The target is a glyoxalase-like domain-containing protein from Enterobacterales. An antibody Fv is modelled against a site where a proline-rich loop lies alongside several strands and the loops that adjoin them.

Target sequence: MSVTGIEKLEFGVDDLTHCARFMRDFGLAGDASGQRFTTLSGARVELNPIHSPDLPPAFEAGNTLRRMTWGVADRAALDALRPKLSRQPAFREIDGALECQDPNGMTLRVQVTQTSRGDAER

Starting design: VH: DVQLVESGGGLVQPGGSLRLSCTVSGITSSNYPMTWVRQAPGKGLEYIGYIEGNGRTDYADSVKGRFTISKDTSKNTVYLQMNSLRAEDTAVYYCAREYSGMRGLALWGQGTLVTVSS VL: DIQMTQSPSTLSASVGDRVTITCQSSQNLDNNGYLSWYQQKPGKAPKLLIYWTNKLQSGVPSRFSGSGSGTEFTLTISSLQPDDFATYYCAGSYNTIRYTFGQGTKLEIK

In silico complex, binder last:
Amino acid sequence: MSVTGIEKLEFGVDDLTHCARFMRDFGLAGDASGQRFTTLSGARVELNPIHSPDLPPAFEAGNTLRRMTWGVADRAALDALRPKLSRQPAFREIDGALECQDPNGMTLRVQVTQTSRGDAER
Amino acid sequence: DVQLVESGGGLVQPGGSLRLSCTVSGITSSNYPMTWVRQAPGKGLEYIGYIEGNGRTDYADSVKGRFTISKDTSKNTVYLQMNSLRAEDTAVYYCAREYSGMRGLALWGQGTLVTVSS
Amino acid sequence: DIQMTQSPSTLSASVGDRVTITCQSSQNLDNNGYLSWYQQKPGKAPKLLIYWTNKLQSGVPSRFSGSGSGTEFTLTISSLQPDDFATYYCAGSYNTIRYTFGQGTKLEIK
Repeated sequence: MSVTGIEKLEFGVDDLTHCARFMRDFGLAGDASGQRFTTLSGARVELNPIHSPDLPPAFEAGNTLRRMTWGVADRAALDALRPKLSRQPAFREIDGALECQDPNGMTLRVQVTQTSRGDAER
Repeated sequence: DVQLVESGGGLVQPGGSLRLSCTVSGITSSNYPMTWVRQAPGKGLEYIGYIEGNGRTDYADSVKGRFTISKDTSKNTVYLQMNSLRAEDTAVYYCAREYSGMRGLALWGQGTLVTVSS
Repeated sequence: DIQMTQSPSTLSASVGDRVTITCQSSQNLDNNGYLSWYQQKPGKAPKLLIYWTNKLQSGVPSRFSGSGSGTEFTLTISSLQPDDFATYYCAGSYNTIRYTFGQGTKLEIK
């Protein structure tokens, strides 16, 4: 049972251009879309339109973090978490990942780690 | 501003084949899962199957082995290949999806009619 | 697979009435299961009303509400309006995005 770290943060925002400019100025490497950014450790930050159907429901109004994705070491670690997370609100399994809400209504996603160190490390 | 549009419906003879398309427009990820649901004339809604972003599929027993769901992520399109069609497959076919993190089909296309008749 | 049994099949009511539609699942949904409610008008696609058993979808009037747990769930319209003439469906889901629909309830307004 081991969490390896944060894989992705997904934000819902009204002004994608302004927020994307901030992320670049902050030092994140952007992709061609200008909406997806990467840290040096490989974690990702994504900006989405605030009403995007790709974002889970907001638990409060405004421009907020909408989903936090965590990594675990392997499939066995993920499977060990399933019975524990399945008791949480809004639990579901999709694309081989587990999702639920934490006690504050924040959407959490847990997946086998996919950061750049996950395929070549040993 | 995300829309789903089904196409490819029409008249087909029993035993025939038809491919339906569900095209996604608007600002969205192309890899979000898609569900197919059908409705026979005057009848209720029937789950057909889904495809996940990673390509994994599921099918209702009534269509398993005859229908195949696939996707072309470069075209933002999900397909429903229907083979060995029978009269009971006559229905309006919808594609639908959840908003992420929800347990409910919030987005629906307009539907496309498939008629299986001699 | 879960089965969803919906009642009544047809319901007649007047504007202003409180109406209740019931849905029962063949499996307890308390853990890893949820229920959603849909409205469908003739010639139109279904419209999501309620998700997660009791959460109102954005843009849906507050006169709609959902409740229930275990195997029994209800959709309530607190004061029926002319626009509410439609067929209503429940749908059960469990751990995945696979859905099973109830048979439908046709709500006739007089």

HC and LC mark the antibody's heavy and light chains, each numbered sequentially rather than by an antibody scheme. Every structure and binding effect here is computed, and none is measured. Each trial makes substitutions in the incumbent, the best design so far, and is compared with it.

What does HC Arg97Asn do? This CDR-H3 arginine forms a salt bridge with target Asp54 and a hydrogen bond to the backbone of target Pro53. Computed binding goes down sharply, and the variant cannot be placed reliably. Asparagine is neutral and probably too short to replace either interaction.

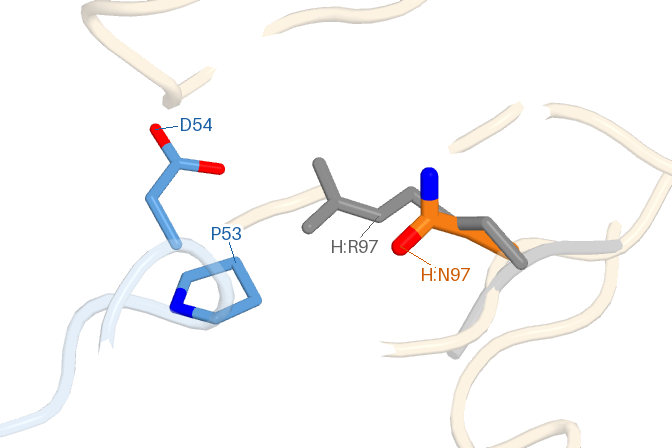
HC Arg97Asn laid onto the earlier pose, with the old side chain gray, the new one orange, and target Pro53 and Asp54 blue. Throughout, dashed lines are the polar contacts of just the one model drawn; a bond that most other predictions lack is treated as absent in the text.

How does HC Gly53Phe fare? The glycine, in CDR-H2, hydrogen-bonds through its backbone to target Asp95. The variant ranks far lower, with no dependable pose. A bulky ring may crowd the contact or disturb a backbone shape that glycine adopts easily.

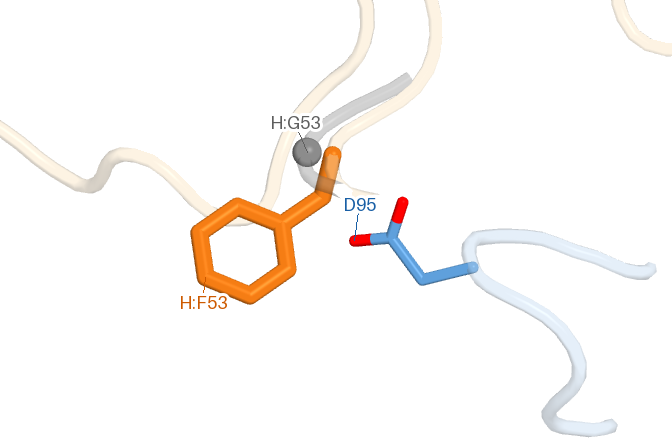
HC Gly53Phe laid onto the earlier pose, beside target Asp95.

What happens with HC Glu52Phe/Arg103Ser? HC Glu52 in CDR-H2 lies against target Asp95 and hydrogen-bonds to its backbone, despite their like charges. HC Arg103 in CDR-H3 bonds to the backbone of target Phe91 and rests on target Arg92. Predicted affinity decreases, and the new contacts are uncertain. Lost hydrogen bonds could be responsible, but the trial does not separate the substitutions.

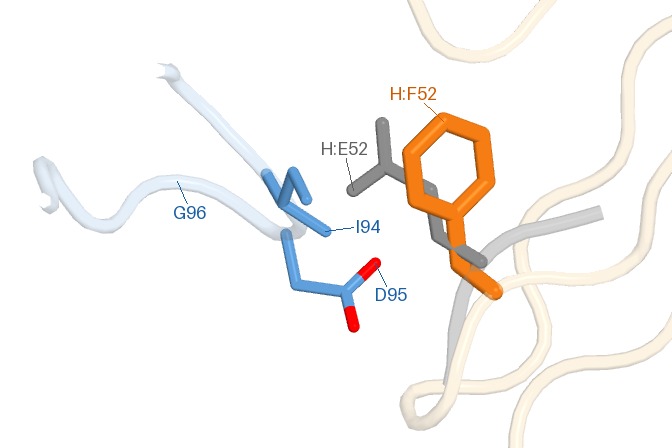
HC Glu52Phe with target Ile94, Asp95 and Gly96.

What about HC Ser29Lys, at a CDR-H1 serine that only grazes target Asp54? The predicted effect is negative. No trustworthy pose emerges, so repulsion between the lysine and nearby target Arg36 is only a possible explanation.

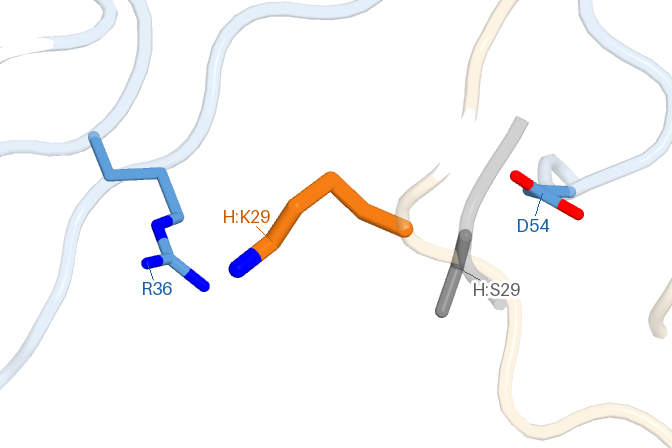
HC Ser29Lys with target Arg36 and Asp54.

How does HC Ser29Glu/LC Tyr34Trp compare? It replaces the same serine, along with a CDR-L1 tyrosine that brushes target Ala90 and Phe91. Computed binding is essentially unchanged, and the starting design remains the incumbent. The glutamate just reaches target Arg36, while the tryptophan finds no consistent partner. HC Ile27 gains contact with target Asp54, and HC Arg103 stops resting on target Arg92. Neither new side chain seems to add much.

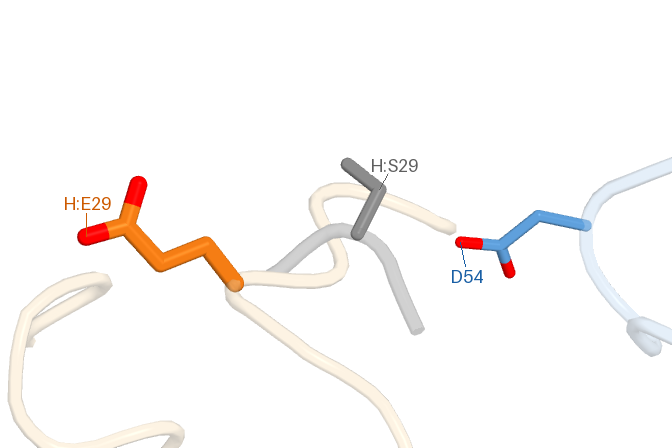
HC Ser29Glu with target Asp54.

What comes of HC Tyr32His/Met102Trp? The CDR-H1 tyrosine makes marginal contact with target Asp54. The CDR-H3 methionine lies against target Pro57, and its backbone hydrogen-bonds to target Arg92. Predicted affinity increases greatly, and both substitutions enter the incumbent.

HC Trp102 covers target Pro56 and Pro57 and hydrogen-bonds to the backbone of target Leu55, while HC His32 stays marginal. Elsewhere, HC Glu52 meets target Ile94, LC Asn32 meets target Phe91, and HC Arg103 bonds to the backbone of target Ala90, though HC Ser100 loses contact with target Leu55. Aromatic rings stack well on prolines, and tryptophan also carries a hydrogen-bond donor. That makes it a plausible contributor, although its effect is not isolated.

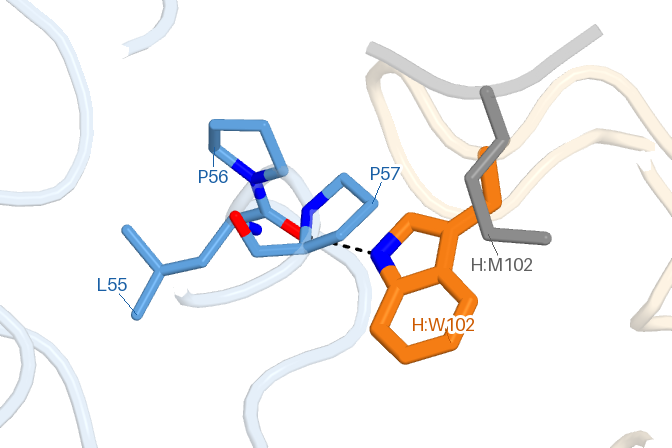
HC Met102Trp with target Leu55, Pro56 and Pro57.

Where does HC Arg103Gln lead? The arginine now bonds to the backbone of target Ala90 and lies against target Arg92, another positive residue. The variant is predicted to bind better and becomes the incumbent. Glutamine keeps both contacts, and LC Trp52 gains one with target Pro57. The likely benefit is that a long, neutral, polar side chain does the same job without charge repulsion.

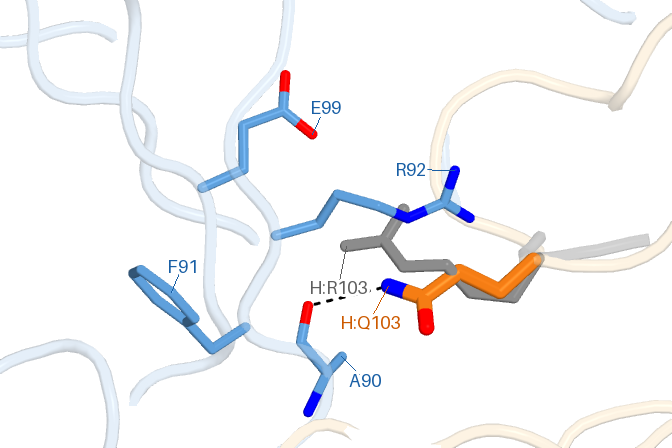
HC Arg103Gln with target Ala90, Phe91, Arg92 and Glu99.

What is the effect of HC Glu98Asp/LC Tyr34His? The CDR-H3 glutamate forms a salt bridge with target Arg92. In this incumbent, the tyrosine sits against target Ala90 and hydrogen-bonds to the backbone of target Phe91. Computed binding goes down steeply, leaving the pose unresolved. Both replacements are shorter and may fail to reach their partners, so either could account for the loss.

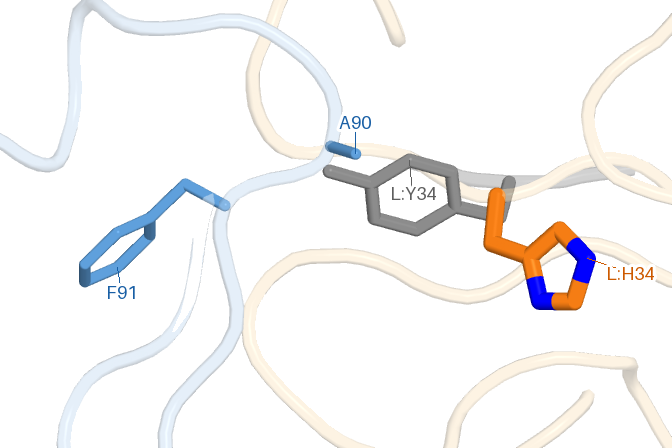
LC Tyr34His with target Ala90 and Phe91.

How does the design respond to HC Glu52Lys? The glutamate contacts target Ile94 and Asp95, bonding to the latter's backbone while sitting near its negative charge. The predicted effect is strongly negative, and no reliable arrangement is found. Lysine offers a complementary charge, but its side chain cannot accept a hydrogen bond from a backbone NH, which may matter more.

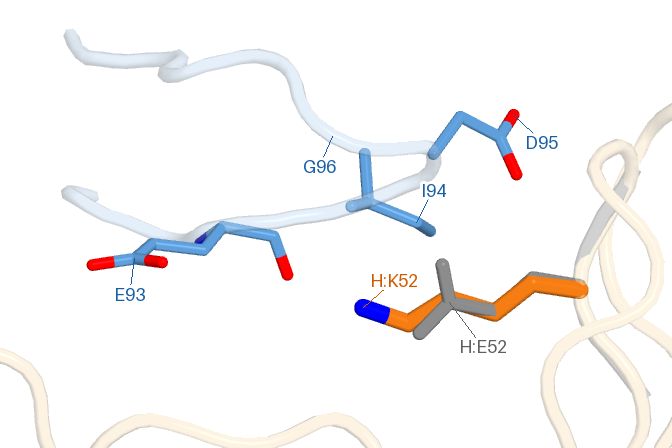
HC Glu52Lys laid onto the earlier pose, with target Glu93, Ile94, Asp95 and Gly96.

What follows from HC Tyr99Leu/LC Tyr99Leu? The CDR-H3 tyrosine rests on target Pro53, while the CDR-L3 tyrosine only skims target Arg92. This design ranks far lower than the incumbent.

HC Leu99 still touches target Pro53, and LC Leu99 has no lasting contact. HC Trp102 trades target Pro57 for Arg92, and HC Gln103 loses its hold on target Ala90 and Arg92, although HC Ser100 gains contacts with target Asp54 and Leu55. One or both tyrosines may help hold CDR-H3 in shape.

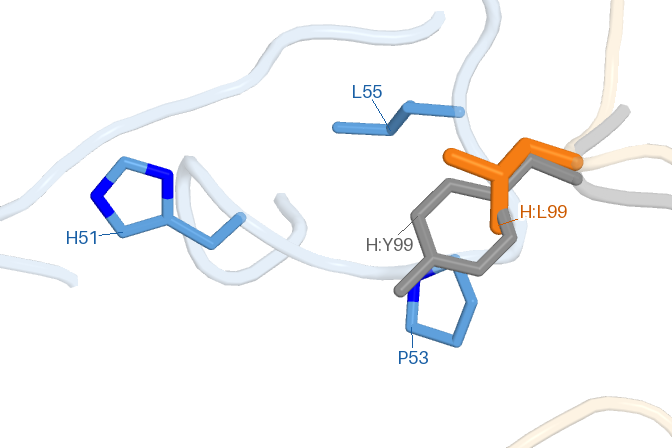
HC Tyr99Leu with target His51, Pro53 and Leu55.

And HC Leu107Arg, at a CDR-H3 leucine nestled against target Pro53? Predicted affinity decreases greatly, and the arginine's contacts cannot be assigned. A long, charged side chain is probably a poor match for the nonpolar proline ring.

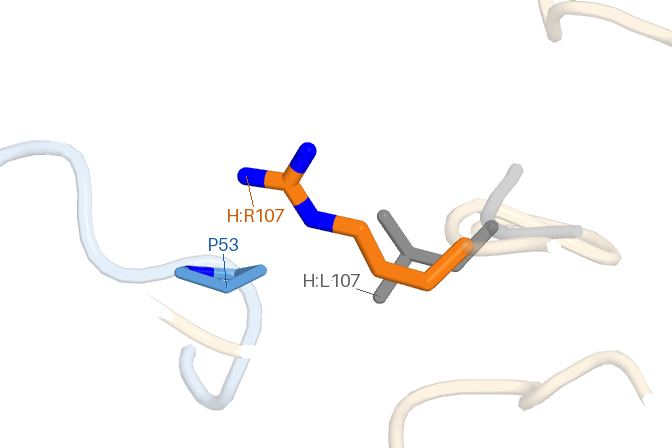
HC Leu107Arg with target Pro53.

What does HC Glu52Leu bring? It replaces the glutamate that touches target Ile94 and bonds to the backbone of target Asp95. The variant is predicted to bind much worse and has no convincing pose. Leucine removes the like-charge pairing, but, as with lysine, giving up the hydrogen bond appears to cost more.

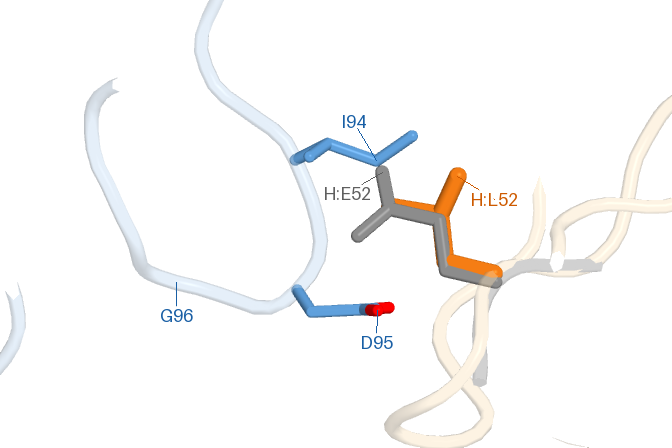
HC Glu52Leu laid onto the earlier pose, with target Ile94, Asp95 and Gly96.

How does HC Glu52Asp/Leu107Ala turn out? The glutamate lies against target Ile94 and Asp95, and the leucine against target Pro53. Computed binding goes down by a wide margin, and the geometry is uncertain. Aspartate may be too short for the backbone hydrogen bond, and alanine may leave a gap beside the proline. Their separate effects are unknown.

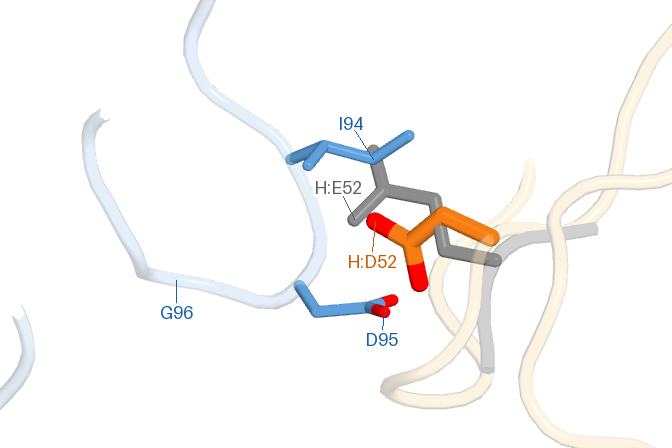
HC Glu52Asp laid onto the earlier pose, with target Ile94, Asp95 and Gly96.

What changes with HC Thr28Val/Asn31Ser in CDR-H1? The threonine hydrogen-bonds to target Asp54, and the asparagine lightly touches target Asp95. The variant ranks lower. Valine merely brushes target Arg36 and Asp54, and serine stays marginal. HC Glu52 also loses its close fit against target Asp95, and HC Gln103 its bond to target Ala90. Valine has threonine's shape without its hydroxyl, a plausible cause, though the serine may contribute.

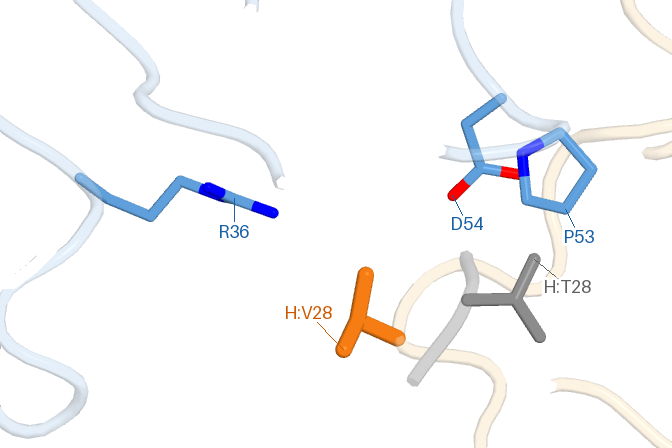
HC Thr28Val with target Arg36, Pro53 and Asp54.

The best design overall carries HC Tyr32His/Met102Trp/Arg103Gln. It is predicted to bind far better than the start, with moderate confidence in its modelled interface.

Final design: VH: DVQLVESGGGLVQPGGSLRLSCTVSGITSSNHPMTWVRQAPGKGLEYIGYIEGNGRTDYADSVKGRFTISKDTSKNTVYLQMNSLRAEDTAVYYCAREYSGWQGLALWGQGTLVTVSS VL: DIQMTQSPSTLSASVGDRVTITCQSSQNLDNNGYLSWYQQKPGKAPKLLIYWTNKLQSGVPSRFSGSGSGTEFTLTISSLQPDDFATYYCAGSYNTIRYTFGQGTKLEIK

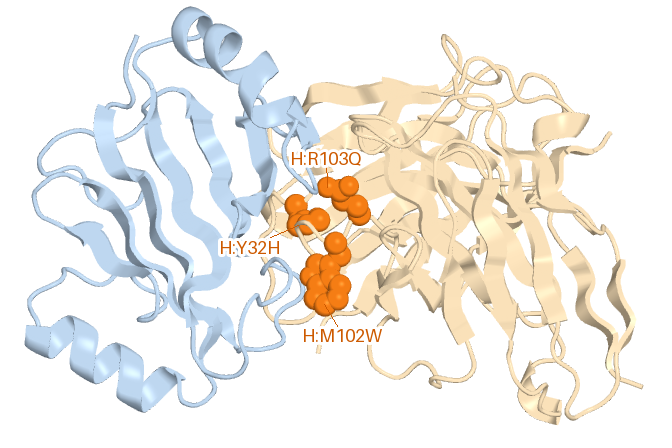
The final complex, with the target pale blue, the binder pale orange and the side chains that differ from the start as orange spheres.

The predictions favor a binder that grips two stretches of this target. On the proline-rich loop, they favor aromatic and nonpolar side chains: HC Tyr99 and Leu107 against target Pro53, and HC Trp102 across target Pro56 and Pro57. Target Asp54 is best served by a long positive side chain at HC position 97 and probably a hydroxyl at HC position 28.

Along target Ala90 to Asp95, they favor HC Glu98 as the salt-bridge partner of target Arg92, with neutral HC Gln103 beside it. HC Glu52 and LC Tyr34 supply hydrogen bonds to the target's backbone, and compact HC Gly53 sits next to target Asp95.

The changes to avoid, by these predictions, are bulk at HC position 53, positive charge at HC positions 29, 103 and 107, and trimming polar side chains until they no longer reach their partners. HC Glu52 is best kept despite its like-charged neighbor, since every variant that replaces it, alone or in a pair, ranks lower.